Client: What is the target, and where does the antibody sit on it?

Consultant: It is a bacterial protein with an ArsR-type helix-turn-helix domain. The site spans two helical stretches and the neighboring strand and loops. No experimental measurements are used here; structures and binding effects alike are computational predictions.

Client: The target sequence is: MADFKKTDFIKVSNCLKAIAHPIRIQIIEHLRKKEMNVTELIKATKVKQANLSQHLSQLRGKEIVNTRKEGNIVFYSLKKHEVTEIIDLMRKYVCKSK

The starting antibody Fv is: VH: QVQLQESGPGLVKPSQTLSLTCTVSAYDESGIEYWNWIRQHPGKGLEWIGYISYMGYTNYNPSLKSRVTISRDTSKNQFSLKLSSVTAADTAVYYCARGVLLRRISSWGQGTTLTVSS VL: DIQMTQSPSSLSASVGDRVTITCRASQNIYNRLAWYQQKPGKVPKPLIYSANNLQSGVPSRFSGSGSGTDFTLTISSLQPEDVATYFCHQYYGYHYTFGAGTKLELK

Predicted complex (target, then binder):
Amino acid sequence: MADFKKTDFIKVSNCLKAIAHPIRIQIIEHLRKKEMNVTELIKATKVKQANLSQHLSQLRGKEIVNTRKEGNIVFYSLKKHEVTEIIDLMRKYVCKSK
Amino acid sequence: QVQLQESGPGLVKPSQTLSLTCTVSAYDESGIEYWNWIRQHPGKGLEWIGYISYMGYTNYNPSLKSRVTISRDTSKNQFSLKLSSVTAADTAVYYCARGVLLRRISSWGQGTTLTVSS
Amino acid sequence: DIQMTQSPSSLSASVGDRVTITCRASQNIYNRLAWYQQKPGKVPKPLIYSANNLQSGVPSRFSGSGSGTDFTLTISSLQPEDVATYFCHQYYGYHYTFGAGTKLELK
Repeated sequence: MADFKKTDFIKVSNCLKAIAHPIRIQIIEHLRKKEMNVTELIKATKVKQANLSQHLSQLRGKEIVNTRKEGNIVFYSLKKHEVTEIIDLMRKYVCKSK
Repeated sequence: QVQLQESGPGLVKPSQTLSLTCTVSAYDESGIEYWNWIRQHPGKGLEWIGYISYMGYTNYNPSLKSRVTISRDTSKNQFSLKLSSVTAADTAVYYCARGVLLRRISSWGQGTTLTVSS
Repeated sequence: DIQMTQSPSSLSASVGDRVTITCRASQNIYNRLAWYQQKPGKVPKPLIYSANNLQSGVPSRFSGSGSGTDFTLTISSLQPEDVATYFCHQYYGYHYTFGAGTKLELK
């Protein structure tokens, strides 16, 4: 195994925690296709705005998503596209149903 | 040593649909692949057309999106490009290309020339 | 979409010269940049990936540098076989984009 520093274990754990929620995975799966505003994300996930905002804040806090404003509208996009590859490997190889 | 080979008609009439196939050989499945189409107009630079991913997600150049379909036949190790309503502006060399982890392009096909002419 | 501005569009240099080609991205692409060499009538050949990683089989006179928005391809001592068009490619954004290319010729 490559030499992991103690701080690397904590950093990796925290990044995994940021995506480890059904709603946050749904957000990532929608954002892998295109940039979306909050209204579009509410419609796509069927999650109420207050709850969605909490999850978006967690993704933003770990720099998994970016924001930009266009007038009064906030758009979200993936910053770390790599998270989709992690989710895909989990789906394809690790989390197979039996 | 992944090898990619384009095949298609070489000549297409205006308003028809261009159809190209890329055959992939010596394929070593890693689980993360992006199967790209890229074209190069005569004497010009490269233009990305789109890809289909290992999970079947498609992603297309917005300027071409209304005319493009990329599909995949995993049983034949092939992926295909259809570009509808072609004009002389679609004359180019068309490459297929394999993307890997982080969507990085790692391998290019040899290219196939397509001419749109009446 | 992320525009890649490549300069110069062409240059002439002598054998042995140090050659520098640049790409600028319209937004941060981190290190998600590749360089390709294309000789007339040939397919693009990968040179550099992840901004500064030399592709296997590429001569060590080629190197890449930069991160974020500003990137450079360097040929430390130009050889006659290096006559080609060079272009950069970003693979960070939703849609891939390429620099317009730099045609390198011998004086």

How do you label residues?

Consultant: H: and L: mark the antibody's heavy and light chains, and target residues have no prefix. Numbering runs sequentially along each chain. Each mutant is built on, and compared with, the best so far, called the working design.

Client: What happens to binding in the H:S30L, H:Y34F, H:M55S, H:L101I mutant?

Consultant: It likely goes down, and no reliable pose emerges. In CDR-H1, H:Ser30 only grazes Tyr93, but H:Tyr34 hydrogen-bonds to Glu85 through a hydroxyl that phenylalanine lacks. Serine also shortens CDR-H2's H:Met55, which lies against Asp88, while isoleucine reshapes the CDR-H3 contact between H:Leu101 and Glu85. Any of these could contribute.

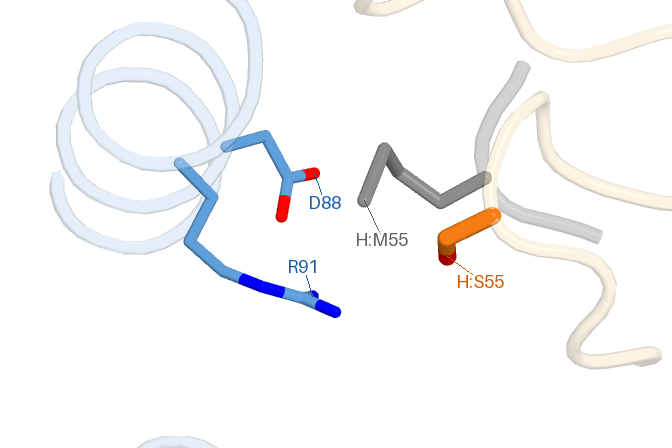
H:M55S near Asp88 and Arg91, with the old side chain gray, the new one orange and target residues blue. Here and below, any dashes link polar atoms that lie close in one sampled model; the text follows the consensus of the predictions, so the two can differ.

Client: With L:Y30D and L:Y94M, is binding lost or gained?

Consultant: It is predicted to decline, with the placement uncertain. L:Tyr30 in CDR-L1 rests on Lys79 and hydrogen-bonds to it. L:Tyr94 in CDR-L3 nestles among Leu31, Arg32, Lys33, Lys34, Ser77 and His81, hydrogen-bonding to the backbones of Leu31 and Leu78. Methionine has neither its ring nor its hydroxyl, and aspartate's charge may not compensate.

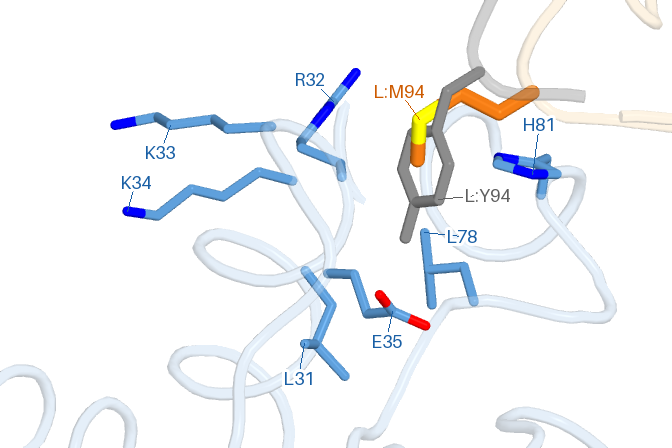
L:Y94M beside Leu31 through Glu35, Leu78 and His81.

Client: Rate L:Y30F with L:Y94S for affinity.

Consultant: Negative, most likely, and the complex cannot be placed with confidence. Phenylalanine keeps a ring for Lys79 but drops the hydroxyl. Serine has a hydroxyl, though probably too short a reach for the backbone that L:Tyr94 engages.

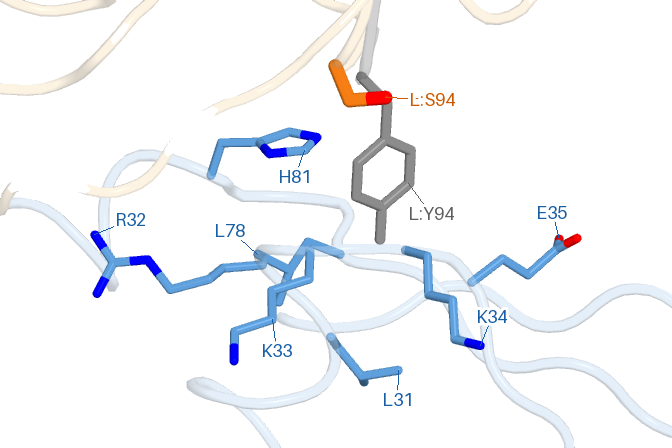
L:Y94S overlaid on the working design's pose, near Leu31, Leu78 and His81.

Client: Verdict on H:Y54K, L:Y92K and L:Y94V?

Consultant: Predicted detrimental, without a dependable pose. H:Tyr54 in CDR-H2 lies against Asp88 and hydrogen-bonds to it. L:Tyr92 in CDR-L3 rests on Lys79 and bonds to its backbone, while its own backbone bonds to His81. Lysines could pair with nearby acids, but three rings disappear, and valine's side chain cannot hydrogen-bond.

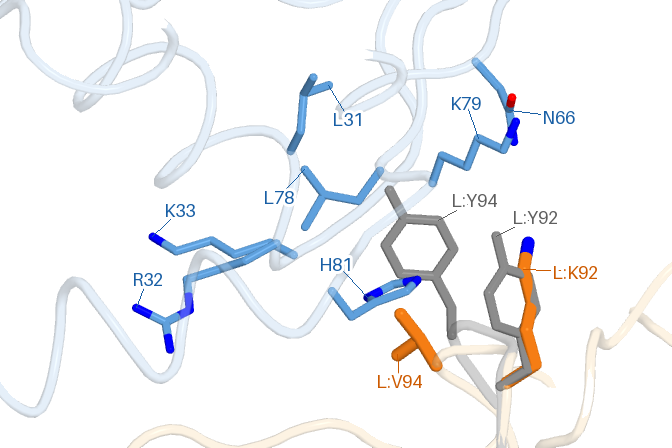
L:Y94V and L:Y92K overlaid on the working design's pose, near Leu31, Lys79 and His81.

Client: How does binding respond to H:I32L, L:Y92F and L:G93T?

Consultant: It likely falls, and the docking is unresolved. H:Ile32 in CDR-H1 fits against Glu85 and Leu89, and leucine branches differently. Phenylalanine removes the hydroxyl available to the Lys79 backbone. Threonine may crowd or stiffen the loop where L:Gly93 brushes His81.

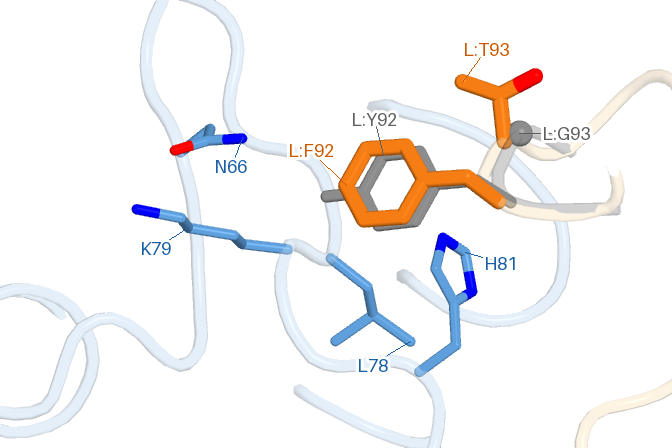
L:Y92F and L:G93T beside Asn66, Leu78, Lys79 and His81.

Client: With H:M55K, H:Y57W and L:Y94W, is binding lost or gained?

Consultant: The prediction is a decline, with no trustworthy arrangement. H:Tyr57 in CDR-H2 hydrogen-bonds to Glu29 and Arg91 and leans on Arg32 and Lys33. Tryptophan is bulkier and cannot copy tyrosine's hydroxyl geometry, here or at L:94. Lysine at H:55 might suit Asp88, but Arg91 and Lys92 could repel it.

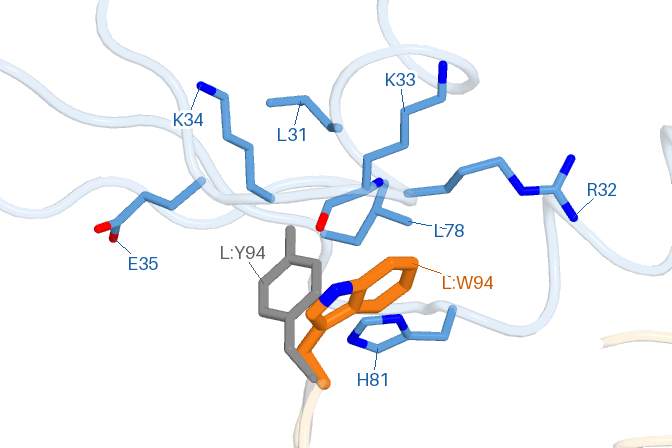
L:Y94W overlaid on the working design's pose, near Leu31, Leu78 and His81.

Client: How do H:Y57W and L:Y94W rate by themselves?

Consultant: Negative for affinity, most likely, again with no settled pose. The decline therefore does not require the lysine. At least one of these sites seems to need more than an aromatic ring.

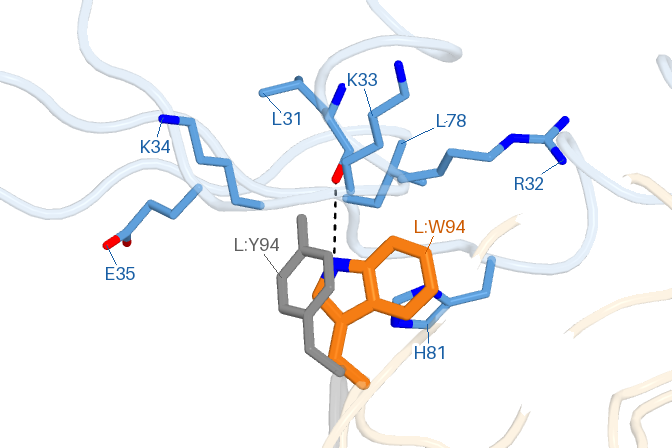
L:Y94W beside Leu31 through Glu35, Leu78 and His81.

Client: Your verdict on H:G31S, H:Y57F and L:Y94D?

Consultant: Detrimental in the prediction, which leaves the orientation unclear. H:Gly31 in CDR-H1 skims Lys92 and Tyr93, perhaps leaving serine little room. Phenylalanine cannot make H:Tyr57's hydrogen bonds. Aspartate might complement the basic residues around L:94, but offers little of the ring's surface.

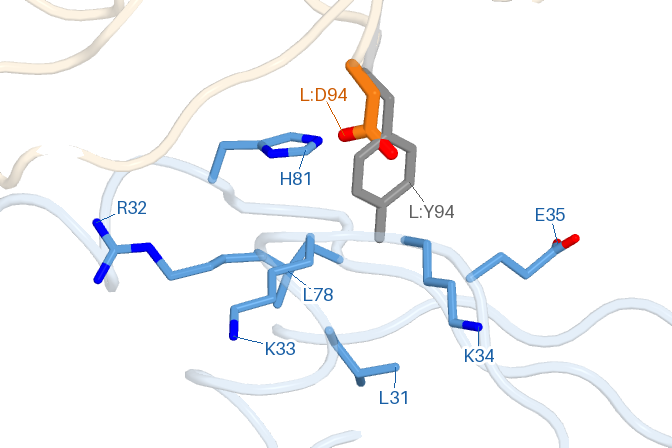
L:Y94D overlaid on the working design's pose, near Arg32, Lys33, Lys34 and His81.

Client: What happens to binding with H:E29D, H:M55F and L:Y92R?

Consultant: It likely goes up, and this becomes the working design. In CDR-H1, H:Asp29 keeps glutamate's salt bridge to Lys92 and adds a backbone hydrogen bond to it. H:Phe55 extends methionine's Asp88 contact to Arg91 and Lys92, whose long stems suit a flat ring. L:Arg92 keeps the bond to the Lys79 backbone, trading the ring contact and His81 bond for a salt bridge with Glu82.

Nearby, the H:Gly31 backbone gains a bond to Tyr93, H:Ile32 shifts from Glu85 toward Asp88 and Lys92, and L:Tyr30 stops resting on Lys79. No single substitution can claim the improvement.

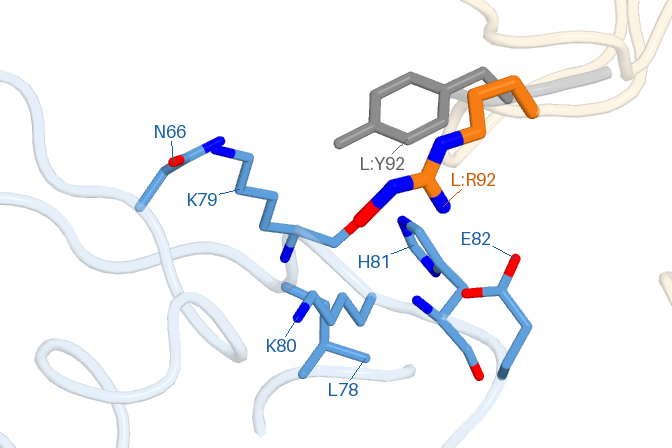
L:Y92R beside Asn66 and Leu78 through Glu82.

Client: With H:D29K, H:F55A and L:R92Y, is binding lost or gained?

Consultant: It is predicted to decline sharply, leaving no credible pose. Lysine puts a positive charge where H:Asp29 pairs with Lys92, alanine strips away the ring covering Asp88, Arg91 and Lys92, and tyrosine cannot form a salt bridge with Glu82. Their individual costs are unknown.

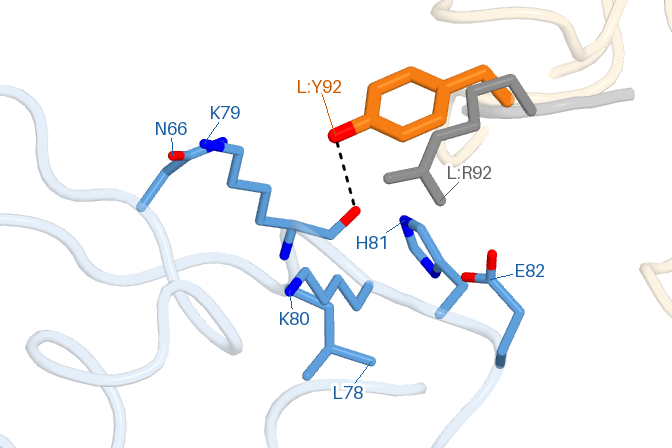
L:R92Y beside Asn66 and Leu78 through Glu82.

Client: Rate H:I32L, H:F55H and L:Y94G for affinity.

Consultant: Strongly negative, most likely, and the geometry is uncertain. Leucine alters the shape fitted against Asp88, Leu89 and Lys92, histidine is smaller and more polar than H:Phe55, and glycine removes L:Tyr94's entire side chain. Both chains' grips may suffer.

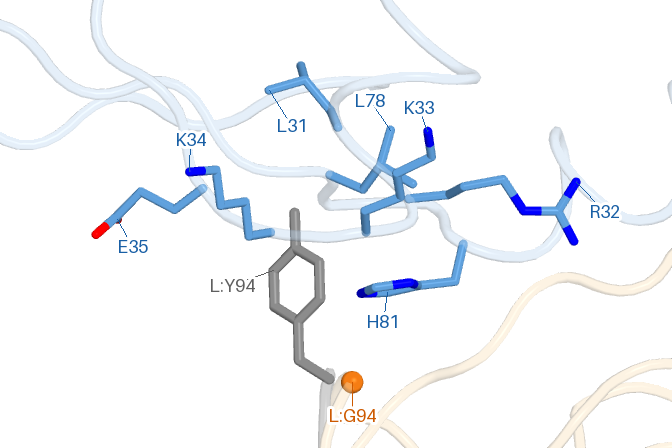
L:Y94G overlaid on the working design's pose, near Leu31, Leu78 and His81.

Client: Verdict on H:I32Y, H:F55Q and H:L101H?

Consultant: Predicted to be very detrimental, with no firm placement. Tyrosine may be too large for H:Ile32's spot against the helix, and glutamine replaces a broad ring with a flexible polar chain. Histidine changes H:Leu101's contact with Glu85, but its share cannot be separated.

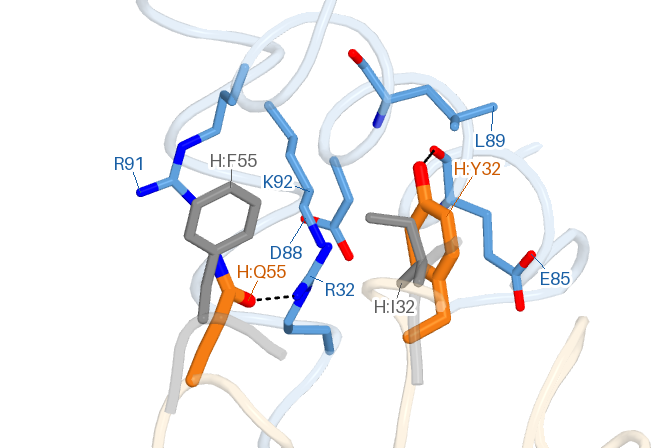
H:I32Y and H:F55Q near Glu85, Asp88, Leu89, Arg91 and Lys92.

Client: What does binding do in the L:R32Y, L:Y94Q mutant?

Consultant: It likely drops. In CDR-L1, L:Tyr32 touches and hydrogen-bonds to Glu82, replacing arginine's salt bridge. L:Gln94 retains only the His81 contact, losing both bonds to the target backbone and the rest of tyrosine's pocket. Either the missing charge pair or the poorly filled pocket could explain it.

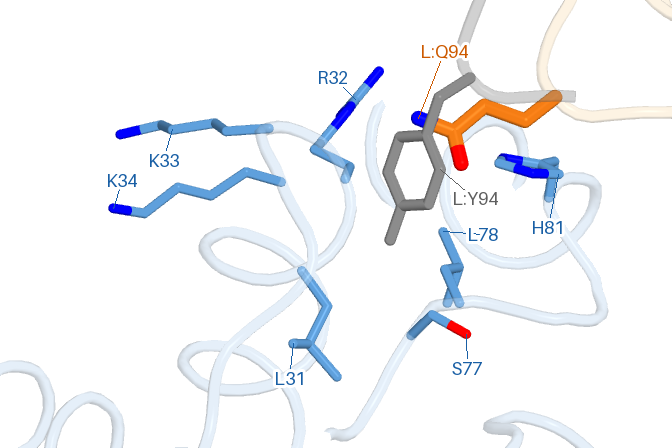
L:Y94Q beside Leu31 through Lys34, Ser77, Leu78 and His81.

Client: With H:G31Y, H:I32V and H:F55Y, is binding lost or gained?

Consultant: A steep decline is predicted, and no convincing pose appears. Tyrosine adds bulk where the H:Gly31 backbone bonds to Lys92 and Tyr93, and valine trims H:Ile32's contact surface. H:F55Y adds only a hydroxyl, but cannot be judged separately.

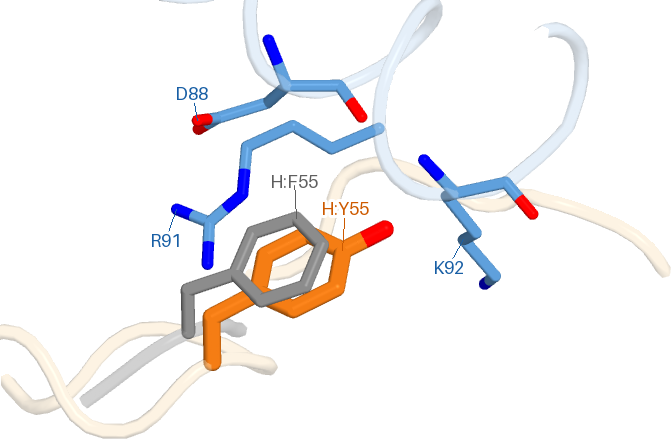
H:F55Y overlaid on the working design's pose, near Asp88, Arg91 and Lys92.

Client: How do you rate H:L101H with H:S106D?

Consultant: Positive for affinity, most likely, so both enter the working design. Their CDR-H3 contacts do not explain why: H:His101 only grazes Glu85, where leucine sits snugly, and H:106 makes no lasting target contact before or after.

The effect may be indirect. H:Asp29 exchanges its backbone bond to Lys92 for contact and a hydrogen bond with Tyr93. H:Ile32 regains Glu85, although H:Tyr34 stops pressing on that residue and H:Arg103 loses a backbone bond to it. The earlier mutant containing H:L101H may have suffered from its other substitutions.

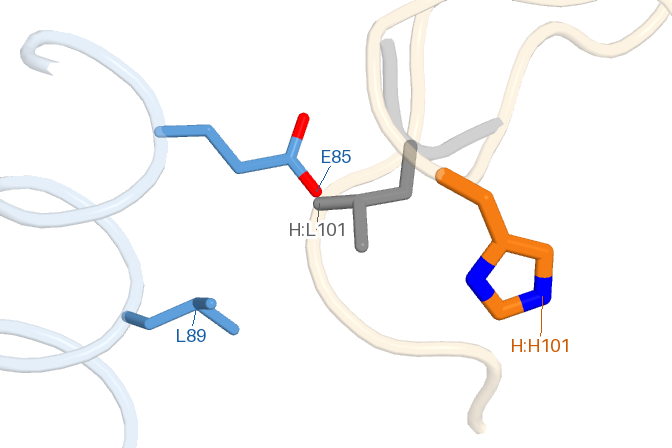
H:L101H beside Glu85 and Leu89.

Client: Verdict on H:Y27L, H:N59Y, L:N52S and L:R92Y?

Consultant: Predicted beneficial, and all four carry forward. In CDR-H2, H:Tyr59 lies against Arg32 and hydrogen-bonds to its backbone, where the shorter asparagine has no steady contact. That is a plausible source of the gain, though it is not isolated. H:Leu27 gives up a faint CDR-H1 contact with Lys92, and L:52 in CDR-L2 stays off the target. L:Tyr92 keeps the bond to the Lys79 backbone, so arginine's salt bridge to Glu82 appears dispensable here.

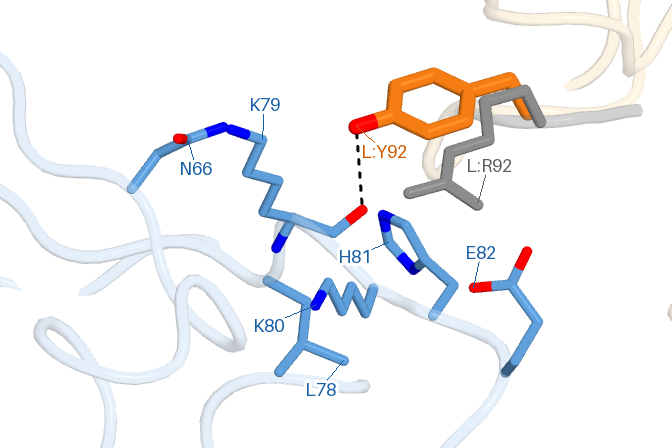
L:R92Y near Asn66, Lys79, His81 and Glu82.

Client: What happens to binding with H:G31D and H:E33D?

Consultant: It likely goes down a long way. H:Asp31 keeps glycine's backbone bond to Lys92 but loses the one to Tyr93. Also in CDR-H1, H:Asp33 loses glutamate's salt bridge to Lys92, probably because it is shorter. H:Asp29 is left with only a backbone bond at Tyr93, and H:Tyr57 releases Arg91. New contacts from H:Tyr59 to Lys33 and H:Arg103 to His81 apparently cannot compensate. The working design stays unchanged.

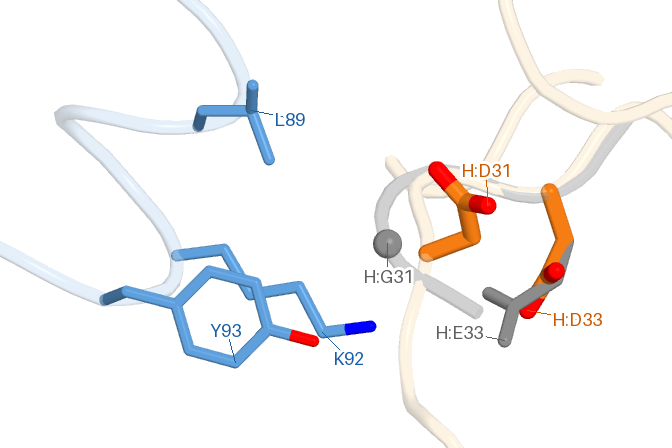
H:G31D and H:E33D beside Leu89, Lys92 and Tyr93.

Client: Which design is best overall?

Consultant: The working design carrying H:Y27L, H:E29D, H:M55F, H:N59Y, H:L101H, H:S106D and L:N52S, with L:92 back to tyrosine. It is predicted to bind far better than the start, with moderate confidence in the interface. Its sequence is: VH: QVQLQESGPGLVKPSQTLSLTCTVSALDDSGIEYWNWIRQHPGKGLEWIGYISYFGYTYYNPSLKSRVTISRDTSKNQFSLKLSSVTAADTAVYYCARGVHLRRIDSWGQGTTLTVSS VL: DIQMTQSPSSLSASVGDRVTITCRASQNIYNRLAWYQQKPGKVPKPLIYSASNLQSGVPSRFSGSGSGTDFTLTISSLQPEDVATYFCHQYYGYHYTFGAGTKLELK

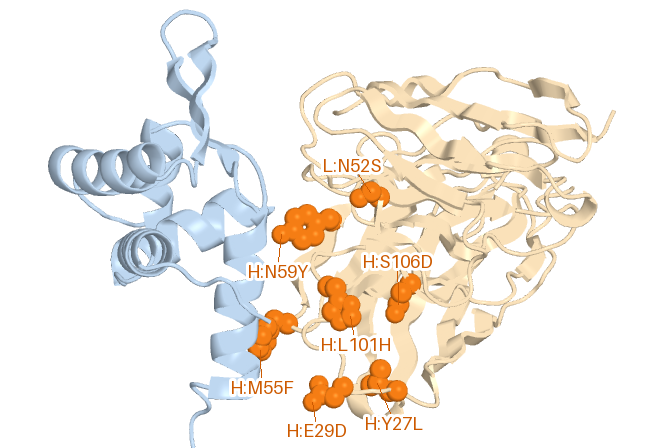
The final complex, with the target pale blue, the binder pale orange and side chains that differ from the start as orange spheres.

Client: What does this target want from a binder?

Consultant: The predictions favor acids of suitable reach around Lys92, namely H:Asp29 and H:Glu33, with H:Gly31 letting the backbone approach Tyr93. Along that helix they favor nonpolar surface from H:Ile32, H:Tyr54, H:Phe55 and H:Leu102, with H:Tyr34 bonding to Glu85 and a positive L:Arg32 facing Glu82.

Elsewhere they favor tyrosine, which supplies both ring and hydroxyl: H:Tyr57 and H:Tyr59 around Arg32, L:Tyr92 at the Lys79 backbone, and L:Tyr94 in the pocket between Leu31 and His81. They disfavor replacing L:Tyr94, H:Tyr57 or H:Ile32, enlarging H:Gly31, shortening H:Glu33, or putting a positive charge opposite Lys92. Because every substitution comes in combination, these preferences remain inferences.